Designing a minibinder against a reverse transcriptase zinc-binding domain

The chemical problem at this site was to cover a largely helical surface of tryptophans, leucines and alanines while also accommodating the charged and polar groups around it. The target was a reverse transcriptase zinc-binding domain-containing protein from Stephania cephalantha, possibly just one domain of it, and the binder had 69 residues. All structures and outcomes here were predicted by a model, and none was measured experimentally.

Target sequence: MESIDHLFLTCSFSCRLWEELSREIGIEWQNPQSLRTWMEQAAAISCGNKRNLLFKAGLLALLWALWGERNQRIFKEIDNTWQEIWESTKRNVGLTLHGHKEFVRWSWQQWQGNWYDFC

Starting binder: DFIEELDKYYERLKESGADSEDIGLILFILYYASRDDKYFDALKEIAKKNPDSASSKYYKYLKKIFINN

The two are predicted to dock like this:
Amino acid sequence: MESIDHLFLTCSFSCRLWEELSREIGIEWQNPQSLRTWMEQAAAISCGNKRNLLFKAGLLALLWALWGERNQRIFKEIDNTWQEIWESTKRNVGLTLHGHKEFVRWSWQQWQGNWYDFC
Amino acid sequence: DFIEELDKYYERLKESGADSEDIGLILFILYYASRDDKYFDALKEIAKKNPDSASSKYYKYLKKIFINN
């Protein structure tokens, strides 16, 4: 059975996506060795209200996307690139947050762009 | 679908006696994906029993994103 840590964190595909989320939020990726360590580090991060909401929603969206990709590879033999998964993750964050008061004036160009530039 | 497969994984973790923190993480994802309150309520109970745990933080994240915005 694939471990939770390997599925969600330590394989190279997962690591690449976590690095990308960290870059878009403007935090340092510290290569945590377990998902618990990563989630503890993530919870300790303090940033502006917009960045914090993007990060929390991004955590959820990416965990879900990684589960979905694993299932697509197992059951449908479809391999998405990390870029495709990242684009999907950003879309899902936007769907979650676009009605939130902090983001009511964000355009689709901002949701598709580098989030750090708009915080 | 992917929610059903994750729910099956959740059930296997419970049956195997998995660490409550692993269960808490899967509940975190399941609530995000399904919005079914049963997963939120299960996570809340883990958080209550383990107030300084990662599951307690997952519970706070869900509240901030979906309940208290």

A script chose the mutations. Each variant was built from and compared with the incumbent, meaning the leading design at that point, initially the starting binder. Mutated residues always belong to the binder.

The first variant combined Tyr9 to Asn with Arg35 to Asp and gave a large predicted loss. Tyr9, in the first helix, had rested against the target's Met1 and Ile4, while Arg35 sat in a loop without steady target contact. The model could not place the variant reliably. A small amide may cover that nonpolar patch poorly, though the charge reversal could also have mattered.

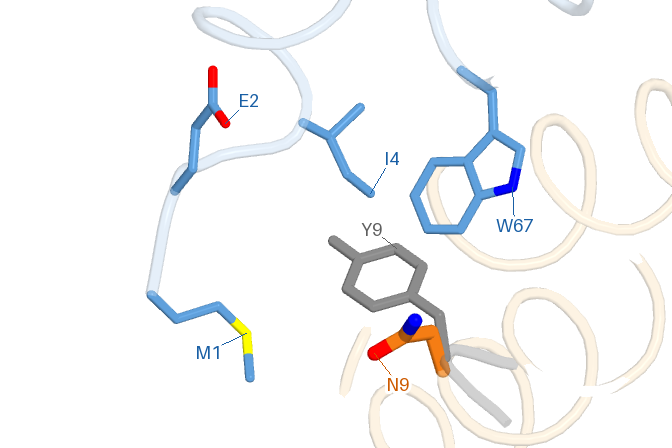
Tyr9 to Asn, overlaid on the incumbent's pose near target Met1, Ile4 and Trp67, with the old side chain gray, the new one orange and target residues blue. Only one of the repeated predictions is pictured each time, with dashes for its possible hydrogen bonds; a bond that most other predictions lack is treated as absent in the text.

Tyr58 to Leu with Ile65 to Val was predicted to diminish binding. In the fourth helix, Tyr58 had touched the target's Met39, and Ile65 its Lys56 and Ala57. Both replacements were hydrophobic but smaller, so they may have left gaps, although the resulting pose was too uncertain to show this.

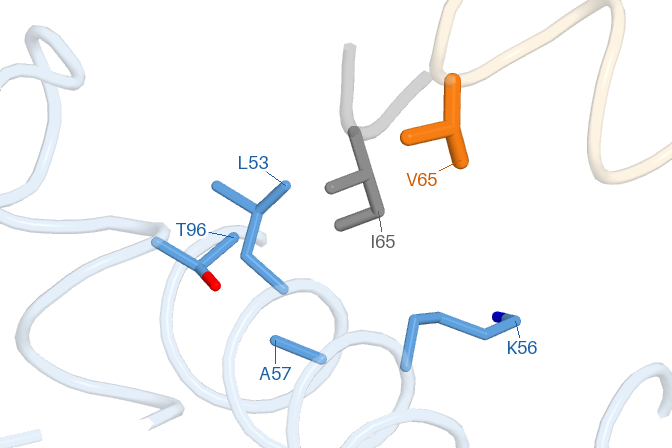
Ile65 to Val beside target Leu53, Lys56, Ala57 and Thr96.

For Leu13 to Asp with Leu62 to Pro, the predicted effect was strongly negative. Leu13 had no consistent partner on the target, whereas Leu62 had met the target's Leu60. No dependable complex emerged. Proline lacks the backbone NH that a helix needs, so damage to the fourth helix was a plausible cause.

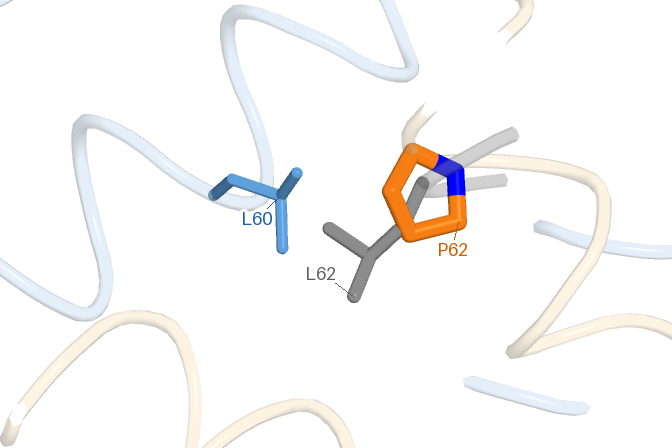
Leu62 to Pro beside target Leu60.

Asp22 to Pro with Lys57 to Arg was predicted to be very harmful. Asp22 had formed a salt bridge with the target's Arg36, and Lys57 had lain against the target's Ala43. The new binding geometry was unresolved, but proline removed the charge and may have strained the second helix, a harsher change than swapping one basic residue for another.

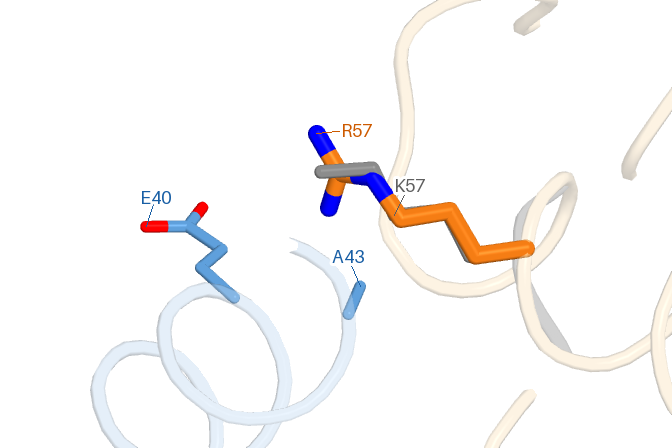
Lys57 to Arg, overlaid on the incumbent's pose near target Glu40 and Ala43.

A large predicted loss followed Ala33 to Leu with Ile65 to Leu, and the model found no convincing placement. Ala33 had sat against the target's Trp64, where a longer side chain might not fit. At position 65, leucine kept the volume of isoleucine but moved its branch point, which could have altered the fit against the target's Lys56 and Ala57.

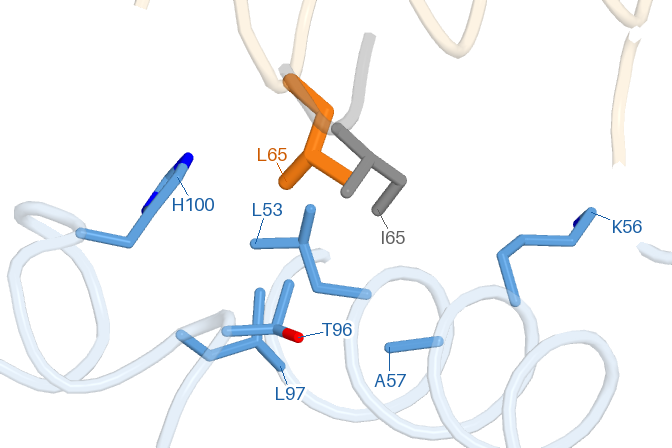
Ile65 to Leu near target Lys56, Ala57, Thr96 and Leu97.

Asp22 to Pro, this time with Ile65 to Ala, was predicted to diminish binding sharply. The pair removed both a charge facing the target's Arg36 and most of a hydrophobic side chain. With the pose uncertain, neither mutation could be singled out.

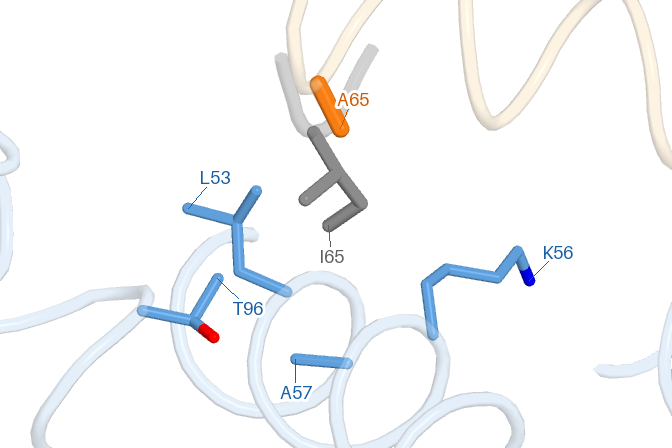
Ile65 to Ala, overlaid on the incumbent's pose near target Leu53, Lys56, Ala57 and Thr96.

The variant carrying Glu5 to Thr and Phe66 to Leu showed a steep predicted loss. Glu5 had only grazed the target's Trp67 and Asn71, while Phe66 had leaned on the target's Thr96. No trustworthy complex was obtained. Losing the ring may have mattered, as may threonine's modest tendency to form helices.

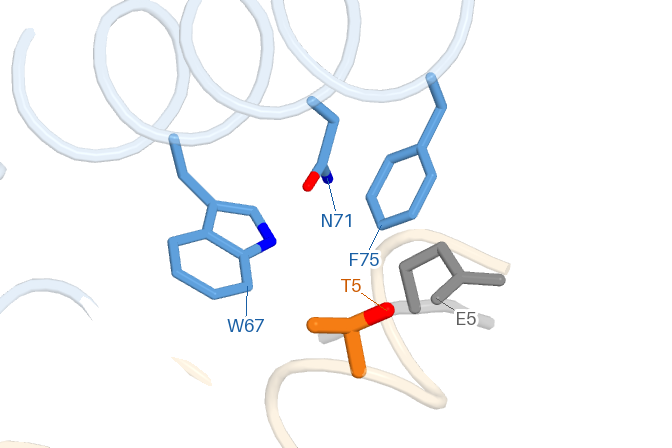
Glu5 to Thr near target Trp67, Asn71 and Phe75.

Tyr32 to Arg with Lys57 to Met was predicted to be very harmful. Tyr32, in the second helix, had covered the target's Leu60, Ala61 and Trp64, and Lys57 had touched its Ala43. The variant could not be positioned with confidence, perhaps because a flexible, charged side chain was a poor substitute for a flat ring on that nonpolar surface.

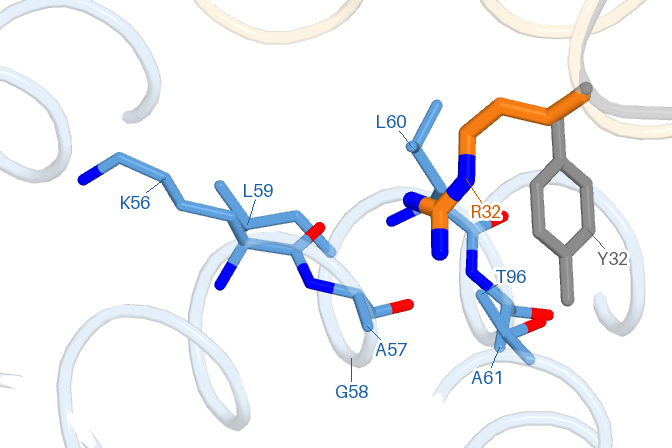
Tyr32 to Arg, overlaid on the incumbent's pose near target Ala57, Leu60, Ala61 and Thr96.

With Leu25 to Met and Lys57 to Leu, the predicted effect was again strongly negative. The original residues had contacted the target's Leu35 and Ala43, respectively. Both replacements could in principle suit such nonpolar partners, and the unreliable pose left the result unexplained.

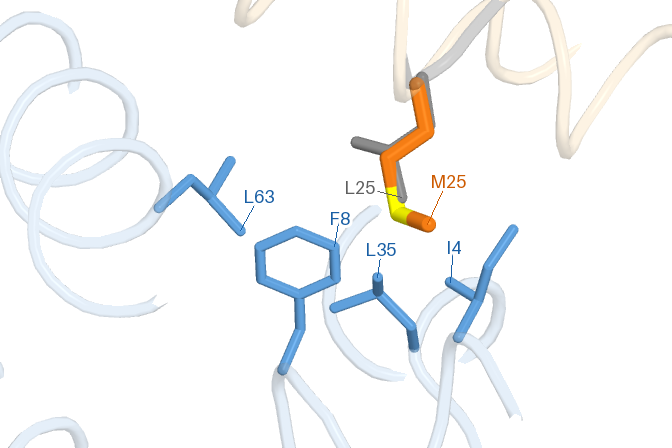
Leu25 to Met, overlaid on the incumbent's pose near target Phe8, Leu35 and Leu63.

Leu6 to Tyr with Asp19 to Trp brought a large predicted loss and no well-defined binding mode. Leu6 had nestled against the target's Trp64 and Trp67, where tyrosine may have been too bulky. The loop residue Asp19 had made a salt bridge with the target's Arg36, which tryptophan could not reproduce.

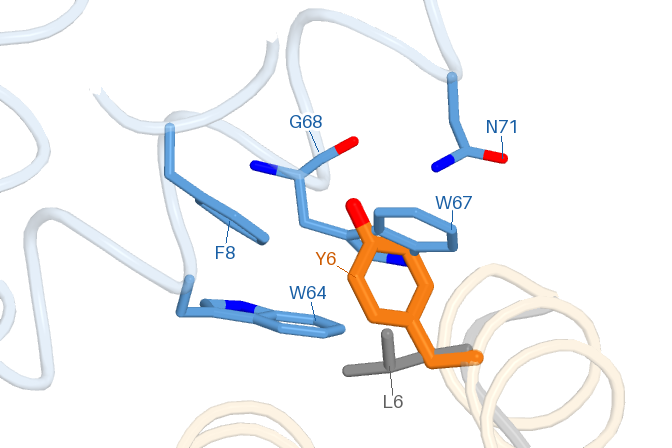
Leu6 to Tyr, overlaid on the incumbent's pose near target Trp64, Trp67 and Asn71.

Tyr61 to Glu with Asn68 to Asp was predicted to boost binding greatly. Tyr61 had hydrogen-bonded to the target's Ala43 backbone and touched its Lys56. Glu61 stayed against Lys56, a natural partner for an acid, and hydrogen-bonded to the target's Asn52. Asp68 brushed the target's His100, where Asn68 had made no steady contact.

Elsewhere in the binder, Tyr58 gained hydrogen bonds to the backbone of the target's Met39 and Ala43, and Phe28 reached Met39. Removing the ring at position 61 may have let its neighbors settle, although the two mutations were not tested separately. Both were carried forward in the new incumbent.

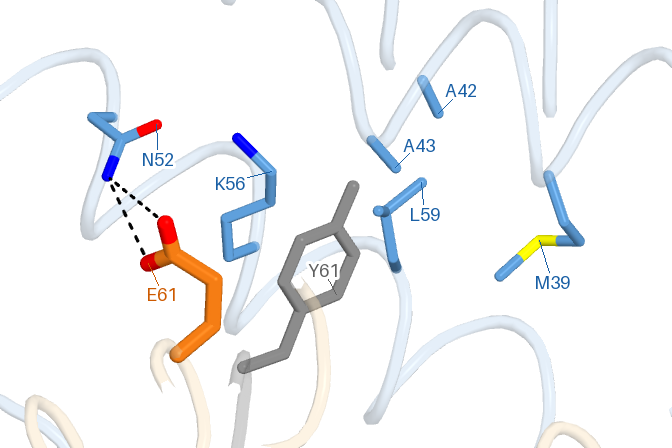
Tyr61 to Glu near target Met39, Ala43, Asn52 and Lys56.

Phe28 to Ser with Tyr58 to Phe produced a large predicted gain. Phe28 had contacted the target's Met39, Leu60 and Leu63, whereas serine only skimmed Leu60. Phe58 gave up the tyrosine's hydrogen bonds but stayed against the target's Met39, Ala43 and Leu59. The binder's Tyr32 left Trp64 and gained contact with the target's Ala57 and a hydrogen bond to its Asn92, while the binder's Ile29 lost contact with the target's Phe8.

Shedding bulk may have allowed the helices to seat better, outweighing the lost contacts, but the credit belonged to the pair. This variant became the incumbent, with Glu61 now also forming a salt bridge to the target's Lys56.

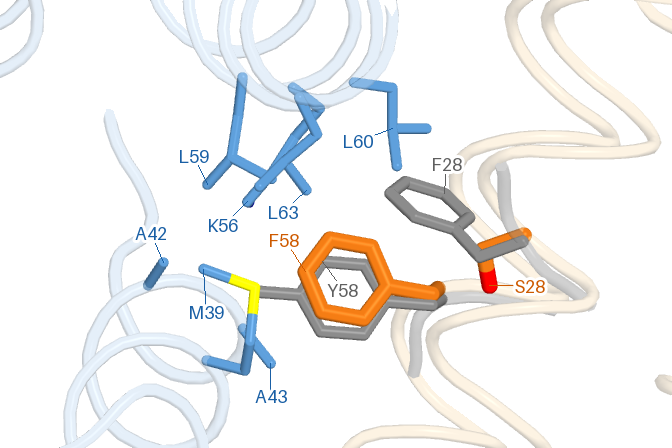
Tyr58 to Phe and Phe28 to Ser near target Met39, Ala43, Leu59, Leu60 and Leu63.

Phe2 to Leu with Glu61 to Asp was predicted to be harmless, with no real gain. Like Phe2, Leu2 touched the target's Trp64, Gly68 and Asn71 and made a backbone hydrogen bond to Trp67, though it traded contact with Gln72 for Trp67. Asp61 preserved the hydrogen bond to the target's Asn52 and the salt bridge to Lys56. Similar chemistry apparently sufficed at both positions, and the incumbent stayed.

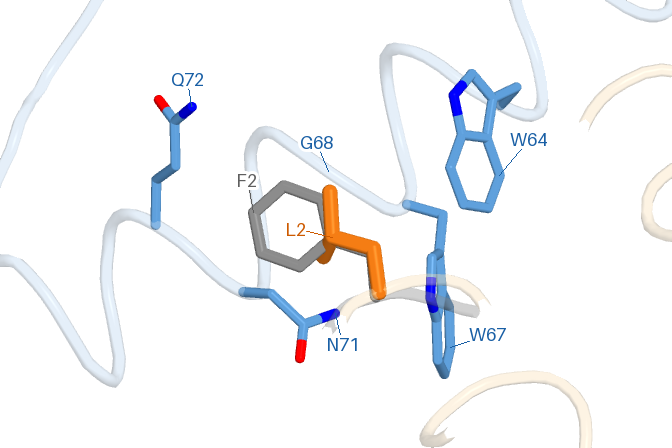
Phe2 to Leu beside target Trp64, Trp67, Gly68, Asn71 and Gln72.

Phe2 to Tyr with Glu61 to Arg was predicted to diminish binding severely. Tyr2 reproduced the contacts of phenylalanine. Arg61 still hydrogen-bonded to the target's Asn52 and reached Leu53, but it replaced the salt bridge with a positive charge beside Lys56. Nearby, the binder's Ala54, Phe58 and Ile65 lost contact with the target's Glu40, Ala43 and Lys56, respectively. The charge reversal therefore seemed the likelier cause.

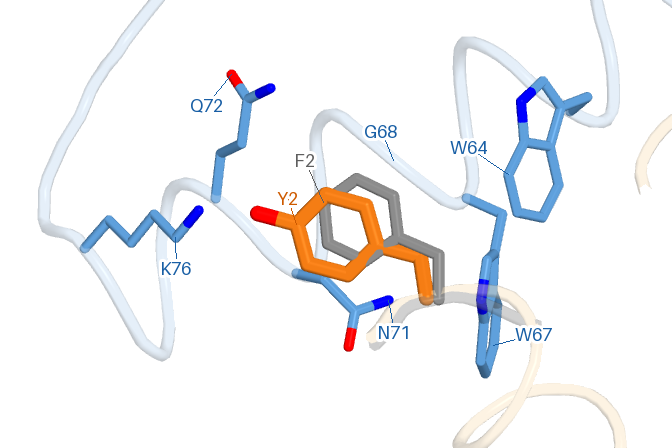
Phe2 to Tyr near target Trp64, Trp67, Gly68, Asn71 and Gln72.

Ile29 to Trp with Tyr32 to Ala gave a large predicted loss. Trp29 kept isoleucine's contacts with the target's Leu63 and Trp64 and added Phe8 and Trp67. Tyr32, however, had spanned the target's Ala57, Leu60 and Ala61 and hydrogen-bonded to Asn92 and Thr96, and alanine retained only Leu60. The Glu61 salt bridge also disappeared. Extra bulk at one position apparently could not make up for the missing tyrosine, and may itself have shifted the binder.

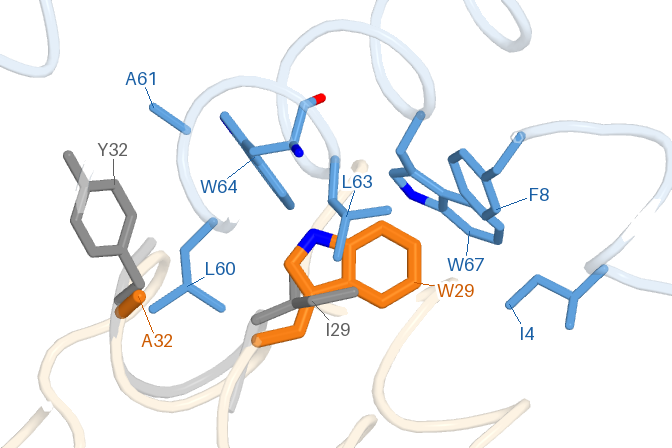
Ile29 to Trp and Tyr32 to Ala near target Phe8, Leu60, Leu63, Trp64 and Trp67.

The predicted effect of Ala33 to Leu with Phe66 to Tyr was strongly negative, and the complex could not be modelled with any certainty. The original residues had touched the target's Trp64 and Thr96, respectively. Leu33 had now accompanied large predicted losses with different partners, consistent with crowding at Trp64, although the added hydroxyl could not be cleared of blame.

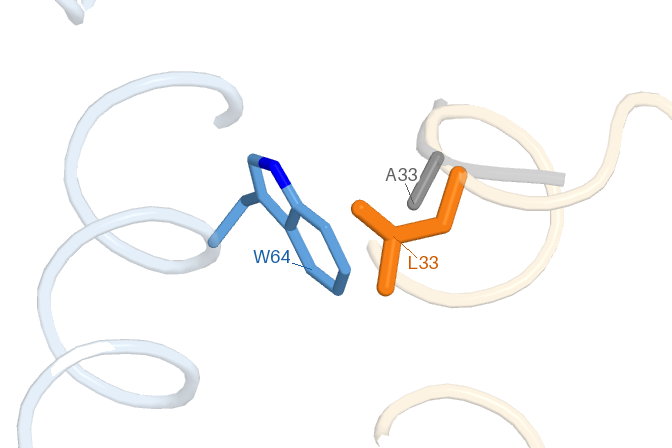
Ala33 to Leu beside target Trp64.

Tyr9 to Glu with Ile29 to Glu was predicted to be very harmful. Glu9 kept only a glancing contact with the target's Ile4, where the tyrosine had rested. Glu29 still touched the target's Trp64 and hydrogen-bonded to its backbone, but lost Leu63, and the Glu61 salt bridge broke. The new hydrogen bond probably did not repay the cost of putting acids against nonpolar surface.

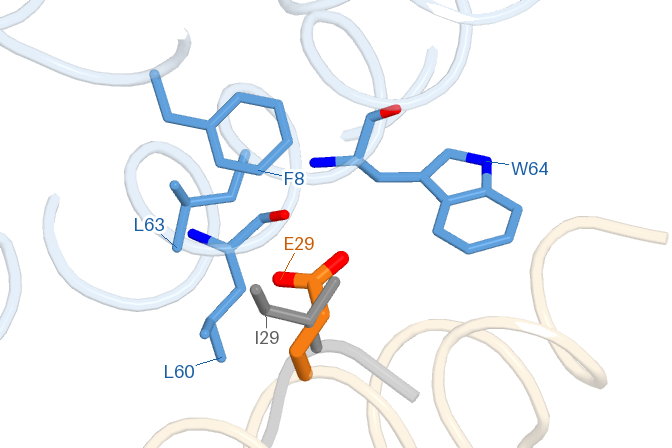
Ile29 to Glu near target Phe8, Leu60, Leu63 and Trp64.

Ile29 to Phe with Tyr32 to Val led to a large predicted loss, with no credible pose. Valine had neither tyrosine's reach nor its hydroxyl for the target's Asn92 and Thr96, and phenylalanine may have fitted Leu63 and Trp64 less well than isoleucine. Keeping both positions hydrophobic was apparently not enough.

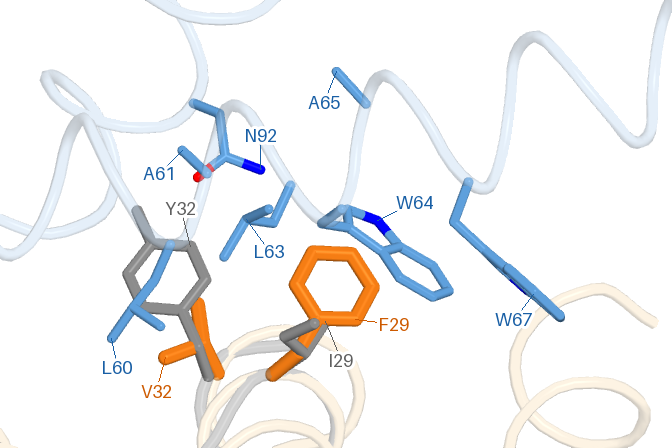
Tyr32 to Val and Ile29 to Phe, overlaid on the incumbent's pose near target Leu60, Leu63, Trp64 and Asn92.

Glu5 to Phe with Leu25 to Tyr left predicted binding essentially unchanged. Phe5 kept the glutamate's contact with the target's Trp67 and extended to Asn71 and Phe75, while Tyr25 touched Leu35 and Met39 just as leucine had. The binder's Asp19 lost some contact with the target's Arg36. There seemed to be room for both rings but no net benefit, so the incumbent remained.

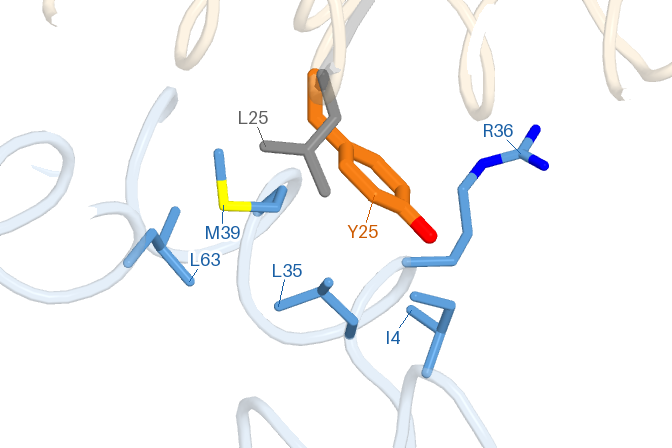
Leu25 to Tyr near target Leu35, Arg36, Met39 and Leu63.

The best design overall carried Phe28 to Ser, Tyr58 to Phe, Tyr61 to Glu and Asn68 to Asp. It showed a large predicted gain over the start and a confidently modelled interface.

Final binder: DFIEELDKYYERLKESGADSEDIGLILSILYYASRDDKYFDALKEIAKKNPDSASSKFYKELKKIFIDN

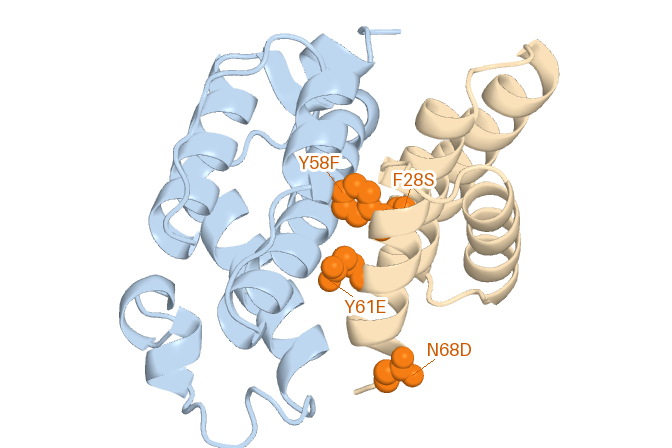
The whole final complex, with the target pale blue, the binder pale orange and the side chains that differ from the start as orange spheres.

Since the mutations came in pairs, the preferences at single positions remained inferences. Around the target's Leu63, Trp64 and Trp67, the predictions favored closely fitting nonpolar binder residues: Phe or Leu at position 2, Leu6, Ile29 and a small Ala33, with Tyr9 covering the target's Ile4. They favored Tyr32 lying across the target's Leu60 and Ala61 and hydrogen-bonding to Asn92 and Thr96. Along the fourth helix, they favored Phe58 against the target's Met39, Ala43 and Leu59, together with a small Ser28 on the second helix, and the retention of Lys57, Leu62, Ile65 and Phe66.

At the polar margins, the predictions favored binder acids facing the target's basic residues, with Asp19 and Asp22 at Arg36 and Glu or Asp at position 61 beside Lys56 and Asn52. They argued against proline in the contact helices, a positive charge at position 61, an acid or larger ring at 29, extra bulk at 6 or 33, and the loss of Tyr32. Additional contacts alone did not ensure a predicted gain, and the favored design reached its fit partly by making side chains smaller.